# Nanobody substitutions against a DUF4926 domain-containing protein

The target is a DUF4926 domain-containing protein from an Actinomycetota bacterium.

Target sequence: MLTMDYRMVDVLNADQLEENDLIGIAESIVKIISITPTKEGFVLIHEDEYGEKDVLEIFDDEQFELFILE

Starting nanobody, numbered sequentially along the chain: QVQLVESGGGSVQAGGSLRLSCAASGVTGTLVVMGWFRQAPGKQREFVAAIAISSGRTYYADSVKGRFTITRDNAKNTMYLQMDSLKPEDTAVYYCNANVLSSSGIYTAYWGQGTQVTVSS

The two are predicted to dock like this:
């Protein structure tokens, strides 16, 4: 069967994140669907490999591993 | 369908420069990121550089930072890797990579055939 290989390529600050980025959250890799600024950071809507969406509030000073597919 | 074609590889002496090109064709989804990996004989393939297509945000492996520059020319649908101050340790086959997001939300990685870079001391 097909296997997906992820390569960590950078660590980004919250303000560097973009839609469609693949980032690490709690031992999972998710796709960013949207990013909305808040007073102290951002609200992310993200989607897992099964298409399940969730919401995460993050702070300006948080960092996230950035991945690409290889 | 999606095809990536590398060019620009060759042999140079240490301290020299080369410029690699990757032309993408047949993309039917959203091209999210393009990049370069390399593989030396007997070693695992390693990340070299990448560029996010929408923003132009770039990423580099530590071993090439300050020496390699990735750029993109939207008019020609081509990505470039300028390699300066080359070292024998840069000797490898260089592969173009593209991550494409389909309209149904599926990410897929595509690869080129590779181009040889040889740096002699």
């Amino acid at each position: 069967m097909l296997t997906m290989d992820y390569r960590m390529v950078d660590v980004l600050n919250a303000d560097q994140l973009e839609e469609n980025d693949l980032i690490g959250i709690a031992e999972s890799i998710v796709k960013i669907i949207s990013i909305t600024p808040t007073k102290e950071g951002f609200v992310l809507i993200h989607e897992d490999e099964y298409g399940e969406k969730d919401v995460l509030e993050i702070f300006d000073d948080e960092q996230f591993e950035l991945f690409i597919l290889e | 369908q999606v095809q990536l074609v590398e060019s620009g590889g060759g042999s140079v002496q240490a301290g020299g420069s080369l410029r690699l090109s990757c032309a993408a064709s047949g993309v039917t989804g959203t091209l999210v990121v393009m990049g370069w990996f390399r593989q030396a004989p007997g070693k695992q393939r390693e990340f070299v550089a990448a560029i996010a297509i929408s923003s132009g945000r770039t990423y580099y492996a530590d071993s090439v930072k300050g020496r390699f520059t990735i750029t993109r020319d939207n008019a020609k649908n081509t990505m470039y890797l300028q390699m300066d101050s080359l070292k024998p340790e840069d000797t490898a086959v260089y592969y173009c990579n593209a991550n494409v997001l389909s309209s149904s939300g599926i990410y897929t990685a595509y690869w080129g055939q590779g181009t040889q870079v040889t740096v002699s001391s």

All structures and outcomes here are computed, not measured, and each effect comes from comparing predicted interfaces.

## R57S and Y107I

Is R57S with Y107I a favourable change for binding? No, it is predicted to be highly unfavourable. In CDR2, R57 forms salt bridges with target E18 and D21 and hydrogen-bonds to the backbone of target Q16. In CDR3, Y107 bonds to the target's N20 backbone and rests against its L22, K31 and L69. Serine lacks the charge and isoleucine the hydroxyl, and the variant finds no reliable placement.

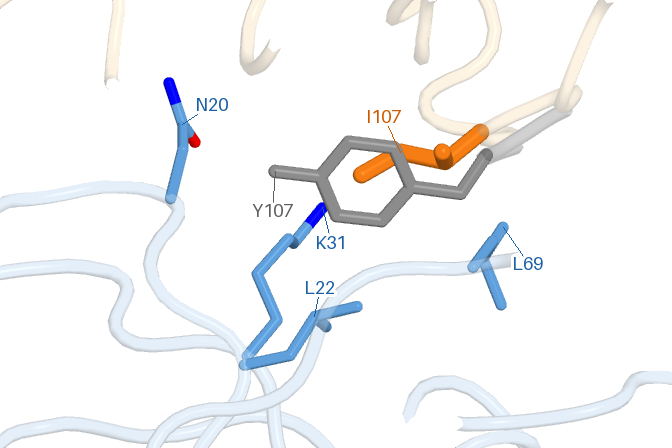
Y107I overlaid on the earlier pose near target N20, L22, K31 and L69, with the old side chain gray, the new one orange and target residues blue. Throughout, dashed lines are the polar contacts of just the one model drawn; some don't hold up in repeat predictions, and the text doesn't count them.

## R57T and L101E

How do R57T and L101E rate as a modification? Very harmful, by prediction. Threonine is short and neutral, ill suited to an acidic patch. CDR3's L101 lies against target K31, so glutamate might offer a charge pair, but the modelled complex is too uncertain to show one.

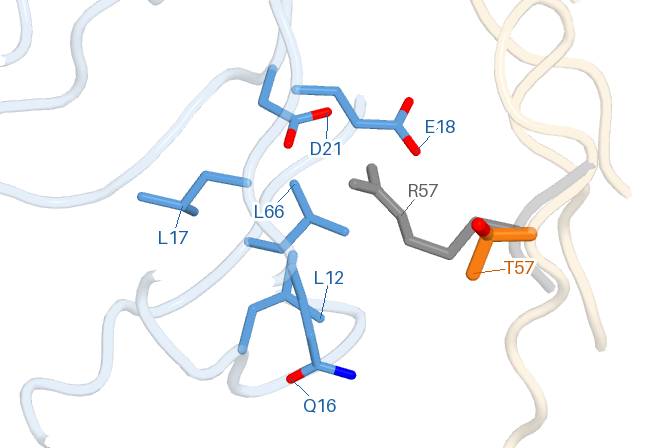
R57T overlaid on the earlier pose near target Q16, E18 and D21.

## R57H and A109G

Do R57H and A109G undermine what the starting design does well? Yes, predicted binding falls sharply, and no dependable arrangement emerges. Histidine is shorter than arginine and mostly uncharged at neutral pH. Glycine removes the CDR3 methyl group that touches target L69 and E70. Either could be responsible.

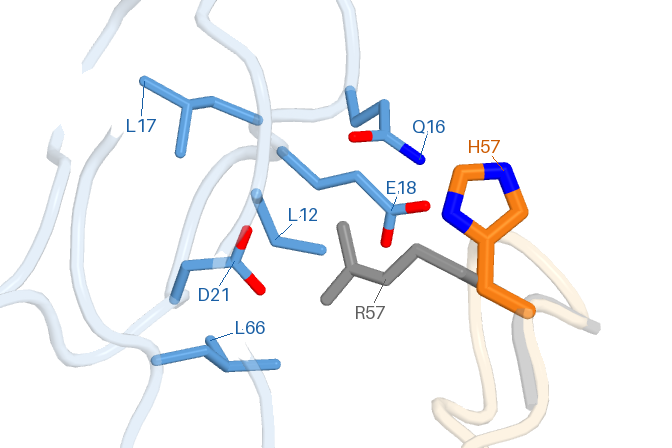
R57H overlaid on the earlier pose near target Q16, E18 and D21.

## N99L and Y107R

Do N99L and Y107R leave binding intact? No, they severely impair predicted binding, even with R57 in place. CDR3's N99 hydrogen-bonds to the backbone of target L69, which a leucine side chain cannot do. Arginine at 107 may also be repelled by target K31, though the new contacts cannot be resolved.

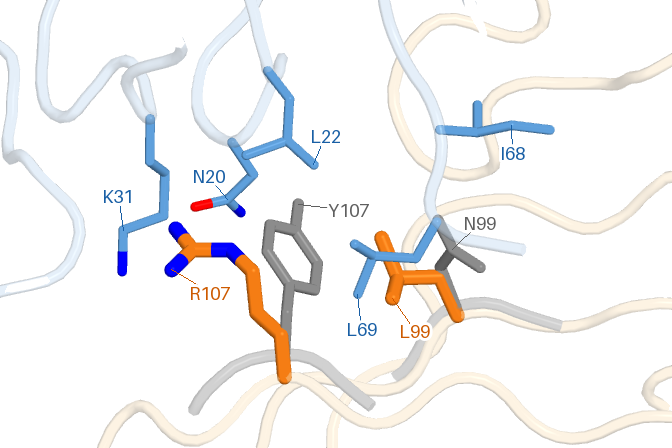
N99L and Y107R overlaid on the earlier pose near target N20, L22, K31, I68 and L69.

## N99Q and L101I

Do N99Q and L101I help or hurt? They hurt considerably in the prediction. Q99 keeps the bond to target L69 and also touches target I68, while position 101 trades target K31 for N20. Binder G105 gains a backbone hydrogen bond to K31, and binder N97 loses its bond to the L69 backbone. These modest shifts do not explain so large a drop.

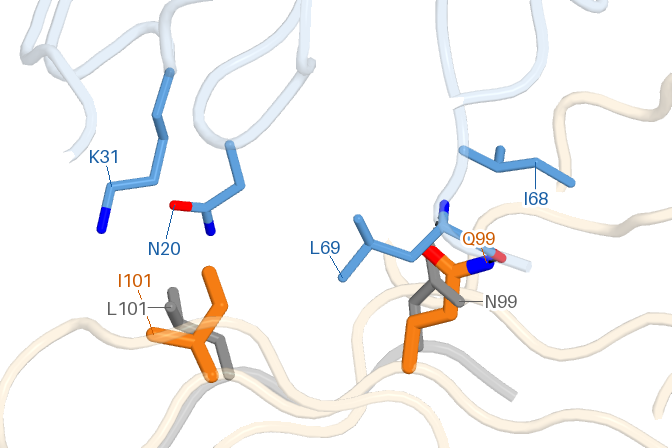
N99Q and L101I beside target N20, K31, I68 and L69.

## T30S, V33P and R57N

Do T30S, V33P and R57N do anything to binding at all? Yes, they are expected to weaken it greatly, leaving the docking uncertain. In CDR1, T30 has no lasting target contact, whereas V33 meets target I68. Proline may distort the backbone there, and asparagine at 57 cannot form salt bridges.

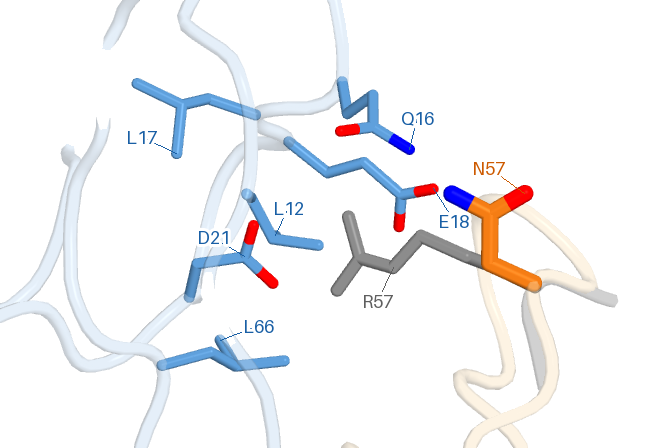
R57N overlaid on the earlier pose near target Q16, E18 and D21.

## R57L, L101K and A109S

Is the combination of R57L, L101K and A109S favourable? No, it is computed to be strongly unfavourable. The nanobody docks differently: L57 only grazes target T36 and T38, K101 forms a salt bridge with target E62, and S109 has no persistent partner. A new salt bridge need not make up for the interface left behind.

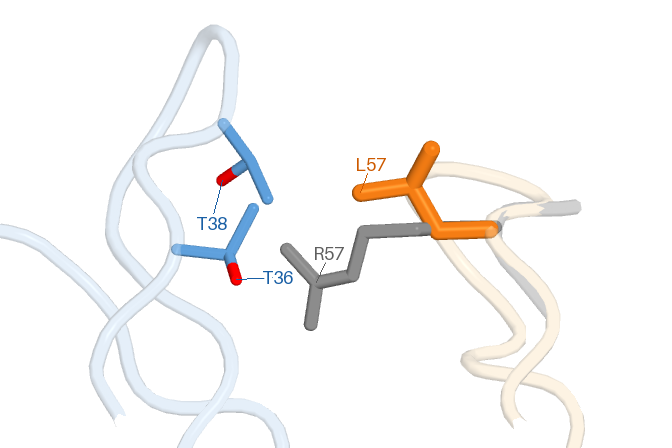
R57L near target T36 and T38, with the old binder overlaid on the new pose.

## A52G, Y107R and A109G

How should we rate A52G, Y107R and A109G? As very harmful to predicted binding, with no trustworthy complex to inspect. CDR2's A52 only brushes target E18, but the glycines could loosen their loops, and A109G gives up contact with target L69 and E70. Arginine again sits where target K31 could repel it.

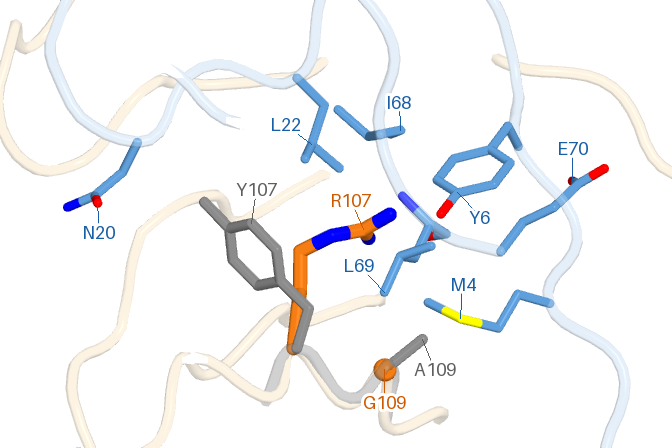
Y107R and A109G overlaid on the earlier pose near target N20, L22, L69 and E70.

## R57K and G105Q

Do R57K and G105Q undermine the best design so far, still the starting one? Yes, badly, according to the prediction, which settles on no clear placement. Lysine keeps the charge but lacks arginine's broad guanidinium group, which may be needed to span target Q16, E18 and D21. Alternatively, CDR3 may need the flexibility of G105, which skims target K31.

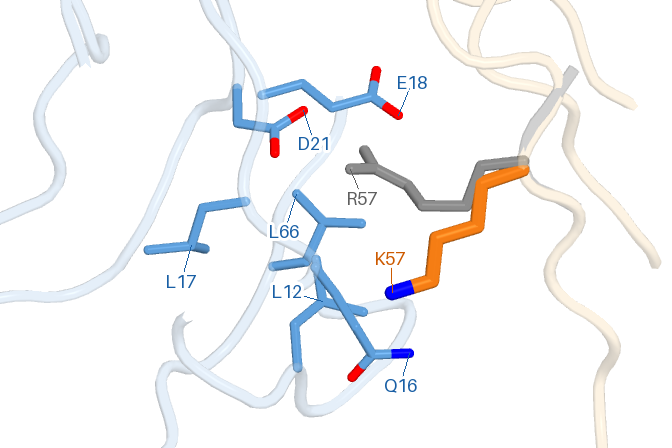
R57K overlaid on the earlier pose near target Q16, E18 and D21.

## Y59H, Y107N and T108I

Do Y59H, Y107N and T108I leave binding intact? Yes, and they improve predicted binding. In CDR2, Y59 lies against target V9, D10 and L66. Histidine gives up V9, keeps the others, reaches target L12 and hydrogen-bonds to D10, so its small polar ring seems suited to an acid among leucines.

N107 exchanges tyrosine's broad contacts for a hydrogen bond to target K31, which binder G105 now also bonds through its backbone. Position 108 in CDR3 still only grazes target L69, and framework F47 loses contact with target R7. No single substitution can take the credit, and all three are carried forward.

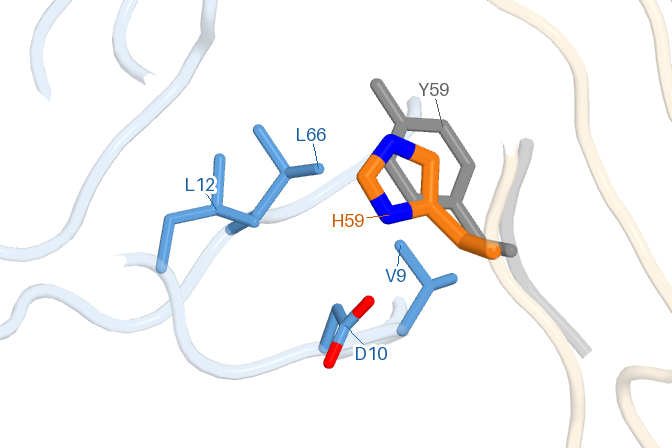
Y59H beside target V9, D10, L12 and L66.

## S55R, R57N and N99D

Do S55R, R57N and N99D help or hurt? They hurt predicted binding a great deal, and the docking becomes unreliable. CDR2's S55 hydrogen-bonds to target E18, and moving the arginine to that position does not rescue this variant. Aspartate at 99 also lacks asparagine's hydrogen-bond donor and brings negative charge toward an acidic target.

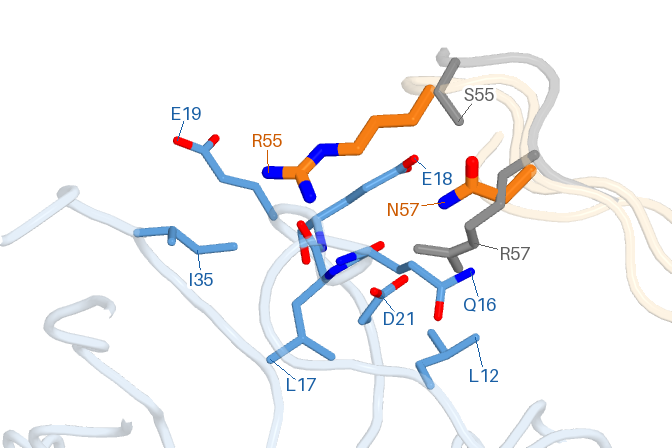
S55R and R57N overlaid on the earlier pose near target Q16, E18, E19 and D21.

## H59Y and L101T

Do H59Y and L101T make any difference to binding? Yes, they weaken it markedly in the prediction. Tyrosine returns to target V9, and binder F47 to target R7, but the bond to target D10 and the contact with L12 disappear. Binder N107 also loses its bond to target K31. Position 101 only brushes target N20 and K31 either way, which suggests that histidine matters, without isolating it.

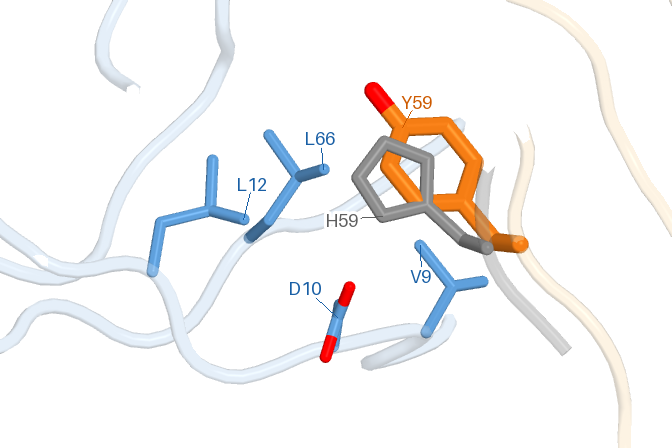
H59Y beside target V9, D10, L12 and L66.

## N97D, N107Y and I108V

Would N97D, N107Y and I108V be favourable for binding? No, the predicted loss is large, and the new contacts are uncertain. CDR3's N97 now lightly touches target I68, L69 and E70, where aspartate would put a charge beside hydrophobic residues and another acid. Tyrosine replaces the amide bonded to target K31, though the starting design accommodates it, and valine trims a marginal contact with L69.

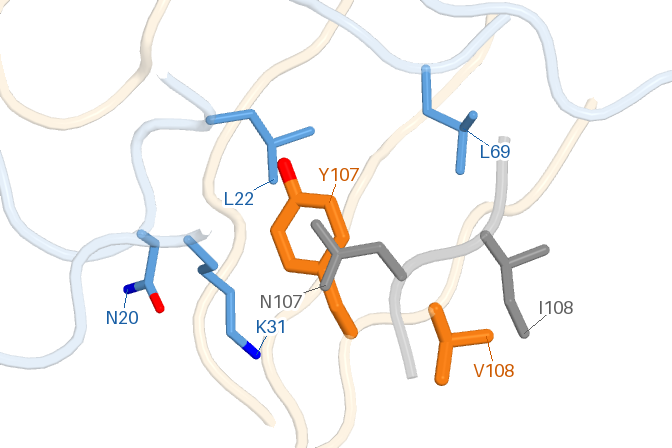
N107Y and I108V near target N20, L22, K31 and L69.

## N97L and N107G

How do N97L and N107G rate? Beneficial, by prediction. Where N97 makes only glancing contact, leucine settles against target I68, plausibly extending the hydrophobic patch formed by binder V33, F37 and F47. G107 gives up the bond to target K31 and just skims target M4 and L69, so that bond appears dispensable here. Their separate contributions are unknown, and both are carried forward.

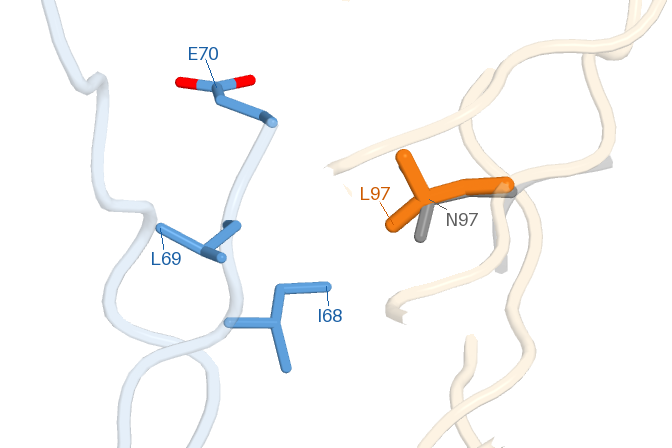
N97L beside target I68, L69 and E70.

## V33I and H59F

Do V33I and H59F undermine the best design so far? Yes, predicted binding drops steeply. I33 still meets target I68. F59 rests on target V9, D10 and L66 much as tyrosine does, without the bond to D10 or the contact with L12.

Binder L101 loses target K31, while binder F47 regains target R7 and binder I106 picks up target L22 and E49. The resemblance to the H59Y variant again suggests that histidine's hydrogen bond is worth more than a larger ring.

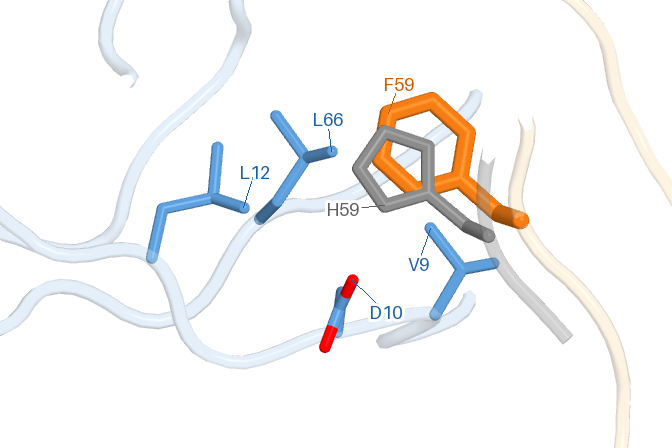
H59F beside target V9, D10, L12 and L66.

## H59R, L97K and N99F

Is binding left intact by H59R, L97K and N99F? No, it is predicted to suffer heavily, with no credible placement. Arginine could in principle pair with target D10, but may fit poorly by target L12 and L66. Lysine puts a charge against target I68, and phenylalanine cannot keep the bond to the target's L69 backbone.

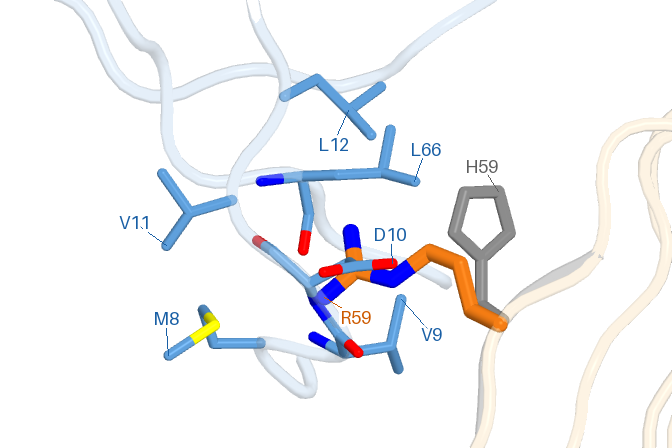
H59R overlaid on the earlier pose near target V9, D10, L12 and L66.

## R57N, S104D and I108T

Do R57N, S104D and I108T help or hurt? They hurt predicted binding. N57 hydrogen-bonds to target E18 but loses arginine's salt bridges, its bond to the Q16 backbone and its contact with L12. Binder H59 also loses L12, and binder L101 loses target K31. In CDR3, position 104 stays clear of the target and 108 still grazes target L69, so R57N is the likeliest cause.

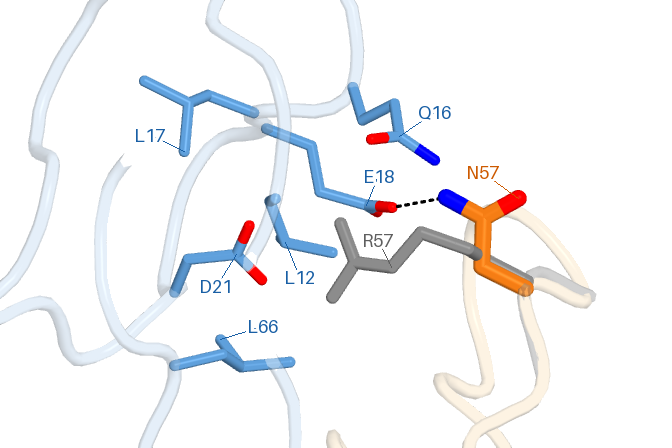
R57N beside target L12, Q16, E18 and D21.

## N99F and L101Y

Do N99F and L101Y affect binding at all? Yes, they are computed to weaken it drastically, and the nanobody's position becomes uncertain. Phenylalanine removes the amide that bonds to the backbone of target L69. Tyrosine adds bulk where L101 nestles against target N20 and K31, and the two rings together may crowd CDR3.

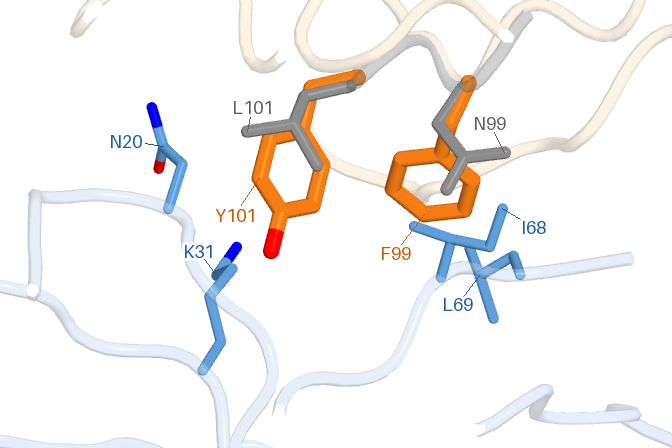
N99F and L101Y overlaid on the earlier pose near target N20, K31, I68 and L69.

## The final design and what the target wants

The best design overall carries Y59H, N97L, Y107G and T108I. It is predicted to bind far better than the start, and its interface is modelled with confidence.

Final sequence: QVQLVESGGGSVQAGGSLRLSCAASGVTGTLVVMGWFRQAPGKQREFVAAIAISSGRTHYADSVKGRFTITRDNAKNTMYLQMDSLKPEDTAVYYCLANVLSSSGIGIAYWGQGTQVTVSS

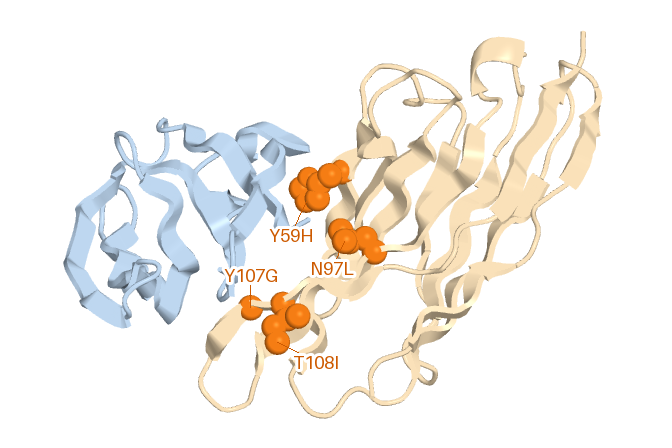
The final complex, with the target pale blue, the binder pale orange and side chains that differ from the start as orange spheres.

So what does this target want? In CDR2, the predictions favour arginine at 57 for target Q16, E18 and D21, supported by S55's hydrogen bond to E18. Every variant replacing R57 fares worse, even with lysine, although each carries other changes too. At 59 they favour histidine, which bonds to target D10 while touching L12 and L66.

Around target I68 they favour hydrophobic side chains: binder V33, F37, F47 and L97. Nearby, N99 supplies an amide for the target's L69 backbone, A109 meets L69 and E70, and framework W111 rests against E70. Binder V32 and L101 cover target N20, with L101 also touching K31. Backbone hydrogen bonds link binder G105 to target K31 and framework R45 to target R7. Position 107 needs no large side chain in this setting, and I108 has little direct contact.

Since substitutions always come in groups, the cautions are inferences. The predictions argue against giving up R57, N99 or L101, putting larger rings at 59, burying a charge at 97, or placing arginine at 107 near the target's K31.